Designing a minibinder against a Streptomyces primase/polymerase domain protein

The surface this binder covers is built largely from strands and loops, with aliphatic side chains and tryptophans lying among charged residues. It belongs to a DNA primase/polymerase bifunctional N-terminal domain-containing protein from Streptomyces.

Target sequence: MALTRWTKAMEWLAAAAEDPQAYERDCRRGGAGIHLLAAGRLWDVLIVPACLGLRAADMLDDLPRVGPGPVLLDGRRREVGFFLPPDPGATWVGDGTRHITQGGWIAAPAPHCRWGDLRWLVPPDGSGALTTPRAMELALHRATRELVRCHGTPTHTGRSPHRRADGTSTAIDSTGRQGR

Starting 70-residue minibinder: MSQIKKAEKILNKYFPKNDINAEEILAEATKDGELNPEVVMIAVFGWVIDDPEEIKKVKAAYKELRKVFA

Structure prediction before any mutation:
Amino acid sequence: MALTRWTKAMEWLAAAAEDPQAYERDCRRGGAGIHLLAAGRLWDVLIVPACLGLRAADMLDDLPRVGPGPVLLDGRRREVGFFLPPDPGATWVGDGTRHITQGGWIAAPAPHCRWGDLRWLVPPDGSGALTTPRAMELALHRATRELVRCHGTPTHTGRSPHRRADGTSTAIDSTGRQGR
Amino acid sequence: MSQIKKAEKILNKYFPKNDINAEEILAEATKDGELNPEVVMIAVFGWVIDDPEEIKKVKAAYKELRKVFA
């Protein structure tokens, strides 16, 4: 059994769980458990639309020093979450951007697991390293510019999560042919 | 199958049918014949819960679902 990195990552996540010992037991049993983890004490989460967040994650991965902190992808809701240092006073802006801090809860799979469309793009490694706000701002700025350059605004008509029916082939009016 | 019906009843108890599609949620949360109650909660709310009234319902539903699949 790989004792070191899995154990440290699991313990790091467990520290935010309502019952850390139950979390650790479930993970050690080989369960793929997903548990509710409290934001605000050890980390906050910045959620952005996946089109923006995937590009931002790539740009964070390209930074020379420390790689990004943990990053989650919810493919069903098309959202990406970046784990940042706690800062309840921080202001983050942008369509579809949500800053989850004290009072919020995150459902997350075990560090090396996935369930459905929820998975770690960058799993925690137990070090406690988080994406710094400055690196996050830079990556989001660059990702936003790349999205605008390629397709204009990233806003497709995203209704409820269950509205991706087979009729999407007729919605082409949002492509940025004329820019703007 | 009895477990899936119990789970559907729990979801409809806490989240009336006009708020969720329990059949679709349970299909999403089932893989290789096994249901994961945590994935049910993710499918209902996404992976983030920051509404105090919803967190109460989520925790209660989660506890009941865990009992069905314990």

All structures and binding effects here are inferred by computation, not observed experimentally. Each round makes substitutions in the baseline, the best design so far, and only a variant that ranks better replaces it.

1. A29W, K31R and I55W together reduce predicted binding. In the baseline, binder I55 rests against target W105, while A29 and K31 make no steady contact. The variant cannot be placed reliably on the target. A tryptophan at 55 may crowd W105, though its effect is not isolated.

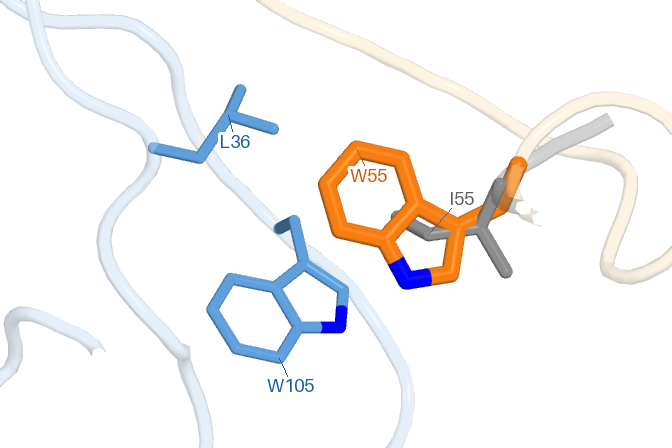
I55W overlaid on the earlier pose, with the old side chain gray, the new one orange, and target L36 and W105 blue. Here and below, any dashes link polar atoms that lie close in one sampled model; a bond that most other predictions lack is treated as absent in the text.

2. With E24T, E38W and W47R, the design ranks worse. Binder W47 normally reaches from a loop into a pocket that includes target V45, I47, L72, V80, I106 and L118, and hydrogen-bonds to E79. Binder E38 touches target I34, and E24 has no steady partner. No dependable binding mode emerges, plausibly because arginine brings charge into a mostly nonpolar site.

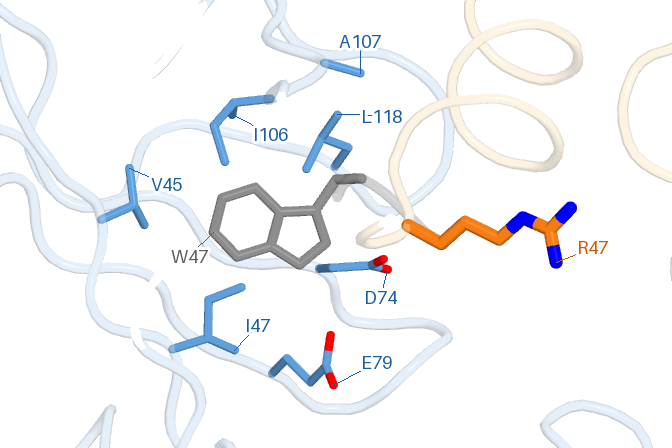
W47R overlaid on the earlier pose, among target V45, I47, D74, E79 and I106.

3. K17D and Y62K leave predicted binding about unchanged. Binder position 17 has no steady contact either way. Y62, in helix 4, only grazes target I34 and H35, so lysine probably gives up little by losing them. Binder E38 meanwhile gains contact with target H35.

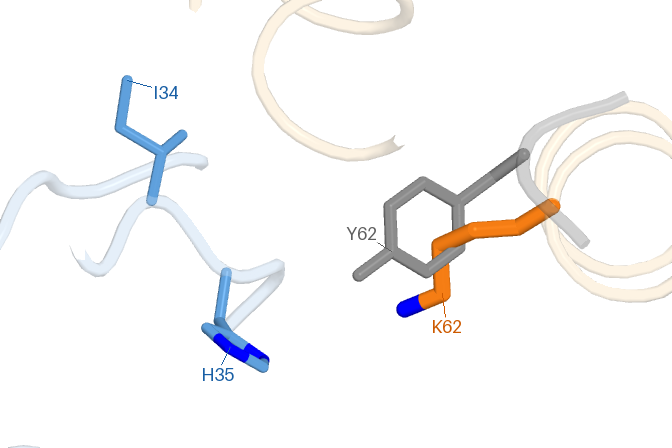
Y62K beside target I34 and H35.

4. D32N ranks about level with the baseline. Neither aspartate nor asparagine at this loop position engages the target steadily, so its charge appears unimportant here.

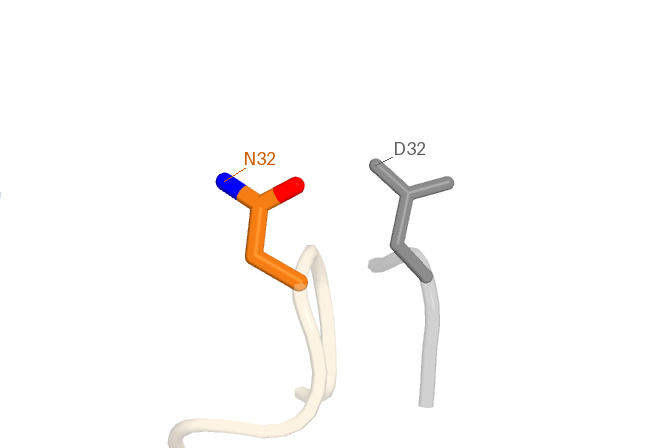
D32N, with no target residue near enough to draw.

5. Predicted binding falls with A29S, I49T, Y62D and R66F. Binder I49 lies against target L36 and pairs its backbone with W105. Binder Y62 and R66 touch the target only lightly, and A29 has no steady contact. The variant's placement is uncertain; a smaller, more polar residue beside L36 is one possible cause.

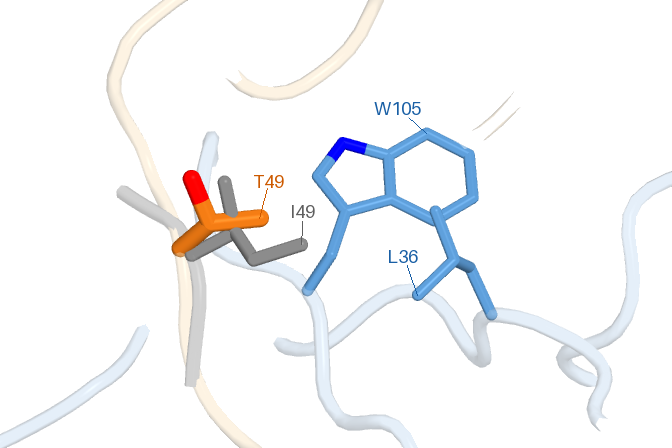
I49T with target L36 and W105.

6. The combination of F45D, W47M and Y62H ranks worse. It changes the pocket residue along with binder F45, which skims target R77, and the peripheral Y62. With no reliable complex to inspect, the loss cannot be assigned to any one of the replaced aromatic side chains.

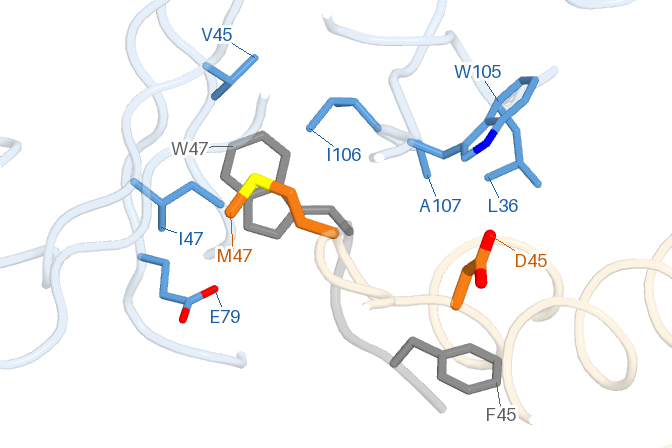
W47M and F45D overlaid on the earlier pose, near target I47, E79, W105 and I106.

7. G46V with W47I reduces predicted binding. Binder G46 sits at the edge of target D74 and R77, just ahead of the pocket residue. The variant finds no convincing fit. Adjacent beta-branched residues may restrict the loop, or isoleucine may suit the pocket poorly.

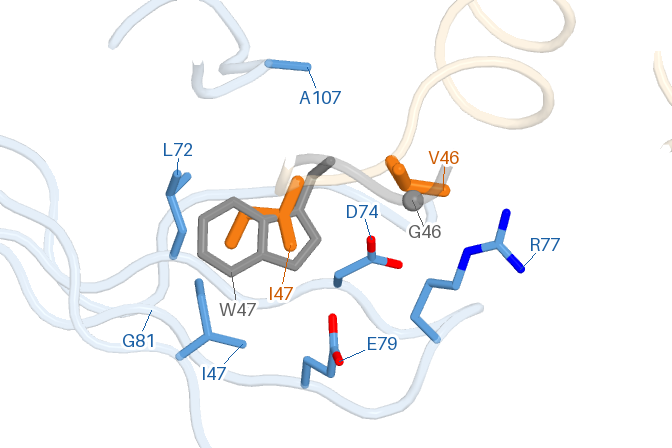
W47I and G46V with target I47, L72, D74 and R77.

8. A variant carrying E24K, V39M, G46Y and W47L ranks worse. It alters binder V39, which meets target W115, as well as the pocket loop and the noncontacting E24. Its new contacts cannot be established. Replacing glycine with a large ring could distort the loop, but the other substitutions may also contribute.

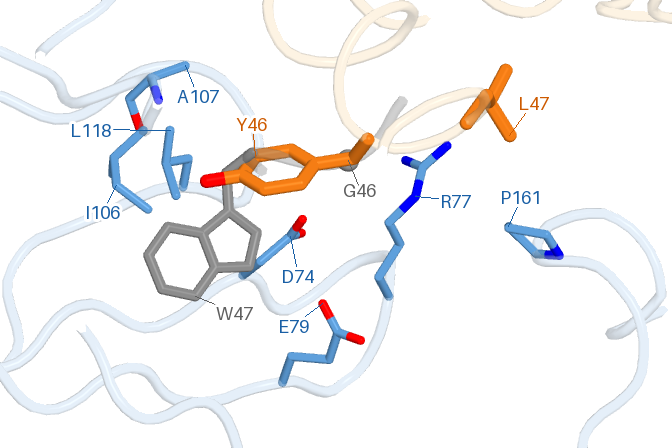
W47L and G46Y overlaid on the earlier pose, near target D74, R77, E79 and I106.

9. A43D and V48E lower predicted binding. In the baseline, the backbone of binder A43 hydrogen-bonds to target R77, and binder V48 nestles among target I47, I100 and I106. The variant has no well-defined position. Burying a carboxylate among isoleucines would be costly, making V48E a reasonable but unproven suspect.

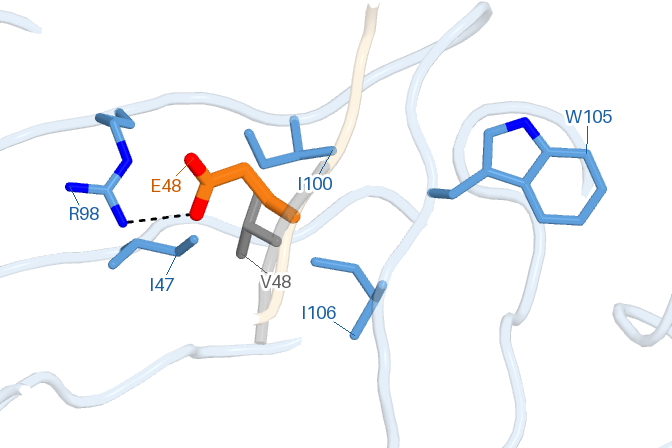
V48E with target I47, R98, I100, W105 and I106.

10. After E28Y, K31V, I55R and K59H, the design ranks worse. These remove the charges behind the salt bridges from binder E28 to target R76 and binder K59 to target E18, and replace the nonpolar partner of target W105. Any of these might matter, and the model is too uncertain to distinguish them.

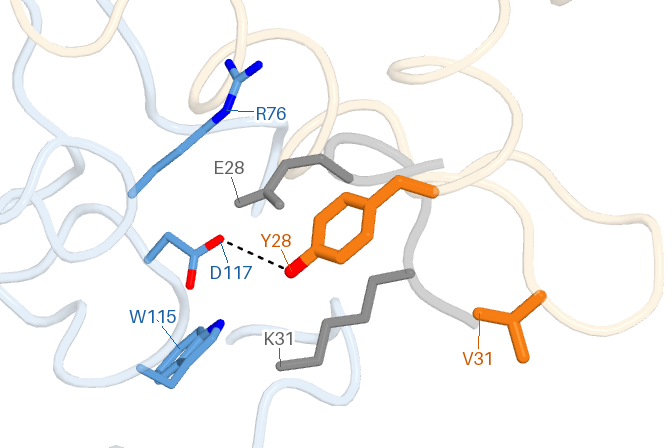
E28Y and K31V near target R76, W115 and D117.

11. W47M alone improves predicted binding and becomes the baseline. Methionine gives up target V45, I106 and L118 and the hydrogen bond to E79, but still meets I47, L72 and V80. Its backbone keeps the bond to target A107 and adds one to D74, while binder Y62 settles against target H35 and L36. A slimmer, flexible side chain may let the loop seat better. The loss in round 6 therefore probably involves F45D or Y62H.

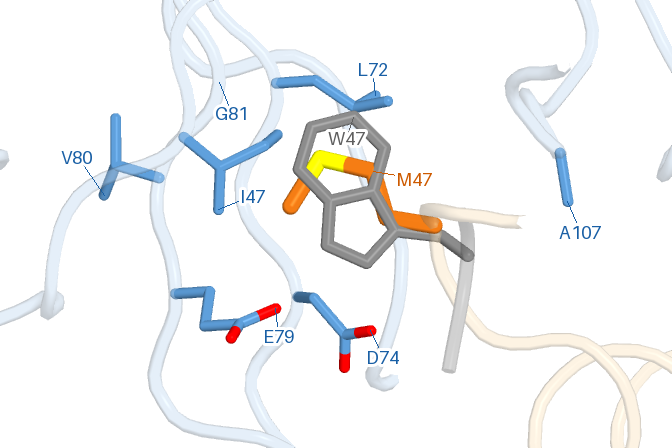
W47M among target I47, L72, D74, E79, V80 and A107.

12. M47L and K59I rank worse than this new baseline. Binder K59 had paired with target E18 and leaned on W105, and the variant has no trustworthy placement. Branched leucine may fit the pocket less well than methionine, but isoleucine's inability to form the salt bridge is another explanation.

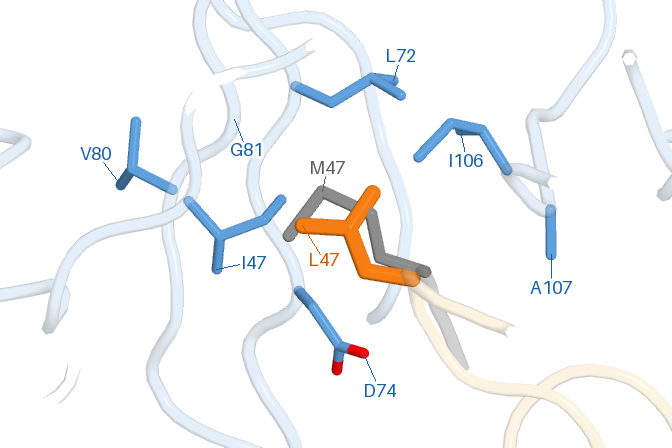
M47L among target I47, L72, D74, V80 and I106.

13. Predicted binding is essentially unchanged by N12D and E38D, which are not kept. Binder position 12 has no steady contact before or after. Shortening the acid at 38 exchanges faint contacts with target A32, I34 and C113 for faint ones with G31, A32 and G33.

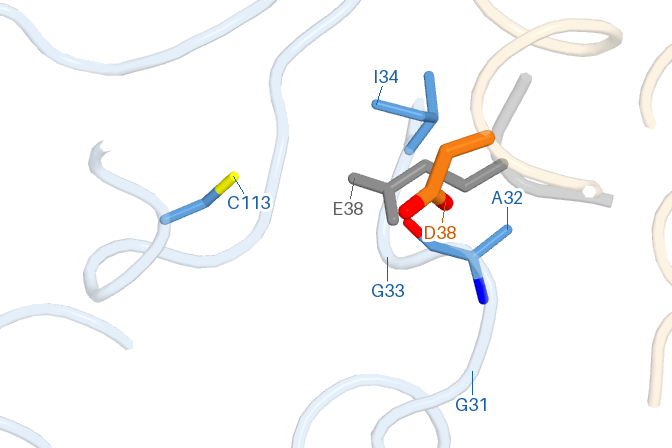
E38D near target G31, A32, G33, I34 and C113.

14. D32N with I42T ranks better, and both are carried forward. Binder I42, in helix 3, had contacted target I34, R76, D117 and L118. Threonine retains I34 and L118, and its backbone hydrogen-bonds to R77. Because N32 still has no steady contact and was neutral in round 4, I42T is the likelier contributor, perhaps because a smaller, polar residue suits this partly charged patch.

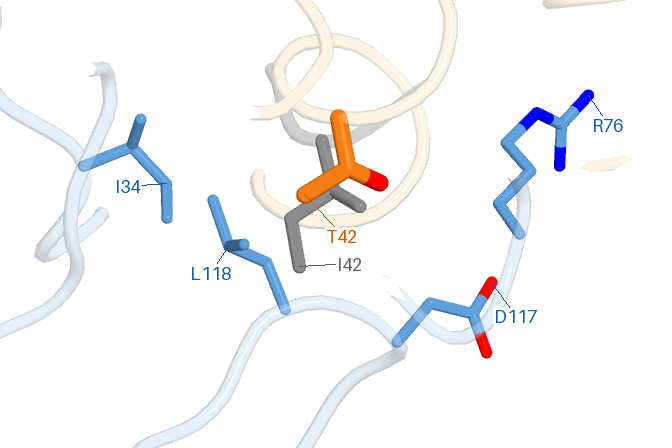
I42T with target I34, R76, D117 and L118.

15. D19G, E34D, E38D and Y62K improve predicted binding, giving the next baseline. The binder shifts on the target. Its D38 now lies against target H35 and L36 and hydrogen-bonds to the L36 backbone. Binder K62 trades tyrosine's packing and hydrogen bonds around target I34 to L36 for a salt bridge with E18, and the binder N32 backbone pairs with target A32. Binder K31 gains a salt bridge to target D117 but nears the like-charged R76, while binder D34 approaches target D26, another acid. Binder M41 loses target I34, binder T42 loses R77 and L118, and G19 has no steady partner. E38D and Y62K each appeared in neutral rounds, so any benefit from them seems to depend on context.

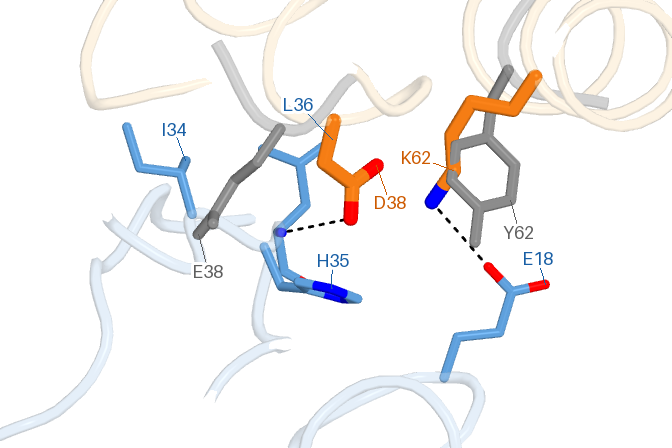
E38D and Y62K with target E18, I34, H35 and L36, the old binder overlaid on the new pose.

16. With K5E, A7L and V40I, the design ranks better, and all are kept. None of these helical positions contacts the target steadily, before or after. Elsewhere, binder E28 leaves target R76 to pack and hydrogen-bond with W115, and the binder N32 backbone bonds to target R29. Binder K31 loses both its D117 salt bridge and its approach to R76. The contacts offer no direct explanation, though the binder's own packing may have changed.

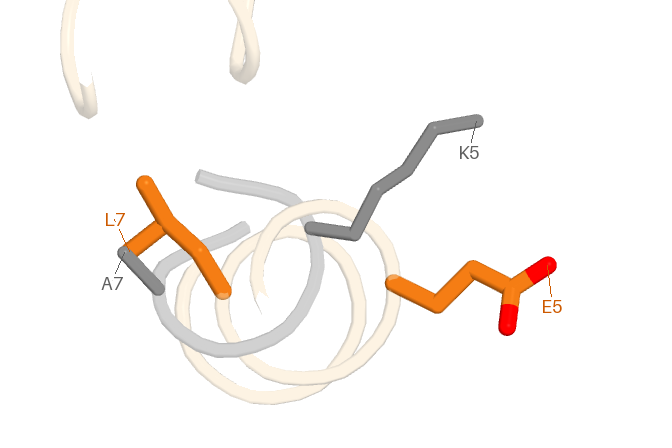
K5E and A7L, with no target residue within drawing range.

The design from round 16 is the best overall. It ranks far better than the start, with a confidently predicted interface, and carries K5E, A7L, D19G, D32N, E34D, E38D, V40I, I42T, W47M and Y62K.

Final sequence: MSQIEKLEKILNKYFPKNGINAEEILAEATKNGDLNPDVIMTAVFGMVIDDPEEIKKVKAAKKELRKVFA

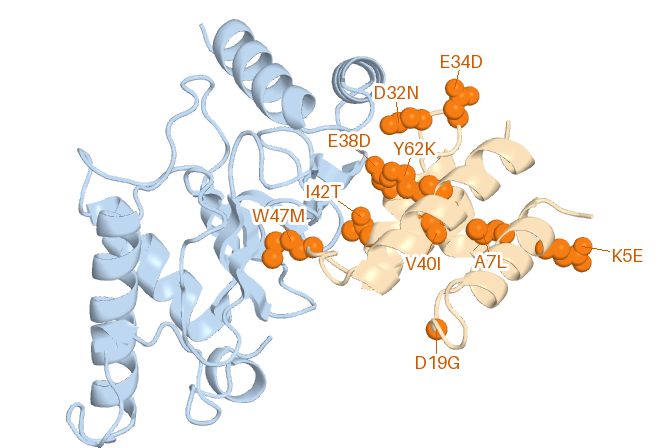
The whole final complex, with the target pale blue, the binder pale orange and side chains that differ from the start as orange spheres.

For this target, the predictions favor a nonpolar binder loop at positions 47 to 49, held by backbone hydrogen bonds to target D74, A107 and W105. Methionine at 47 is the only improvement isolated by a single substitution. Beside it, binder V48 covers target I47 and I100, while binder I49, I55, V58 and K59 gather around target W105. In helix 3, binder V39 and the small T42 meet target I34 and W115, and the backbone at 44 and 45 engages target R77.

Around this core, the favored design places a short acid at 38 against the target L36 backbone, an acid at 50 against target R98, and basic residues at 62 and 66 against target E18. The predictions disfavor variants with new charges at 43, 45, 47, 48 or 55, branched aliphatic residues at 47, larger residues replacing G46, threonine at 49, tryptophan at 55, or loss of K59. Each of these comes from a combined change, so it is a caution rather than an isolated effect.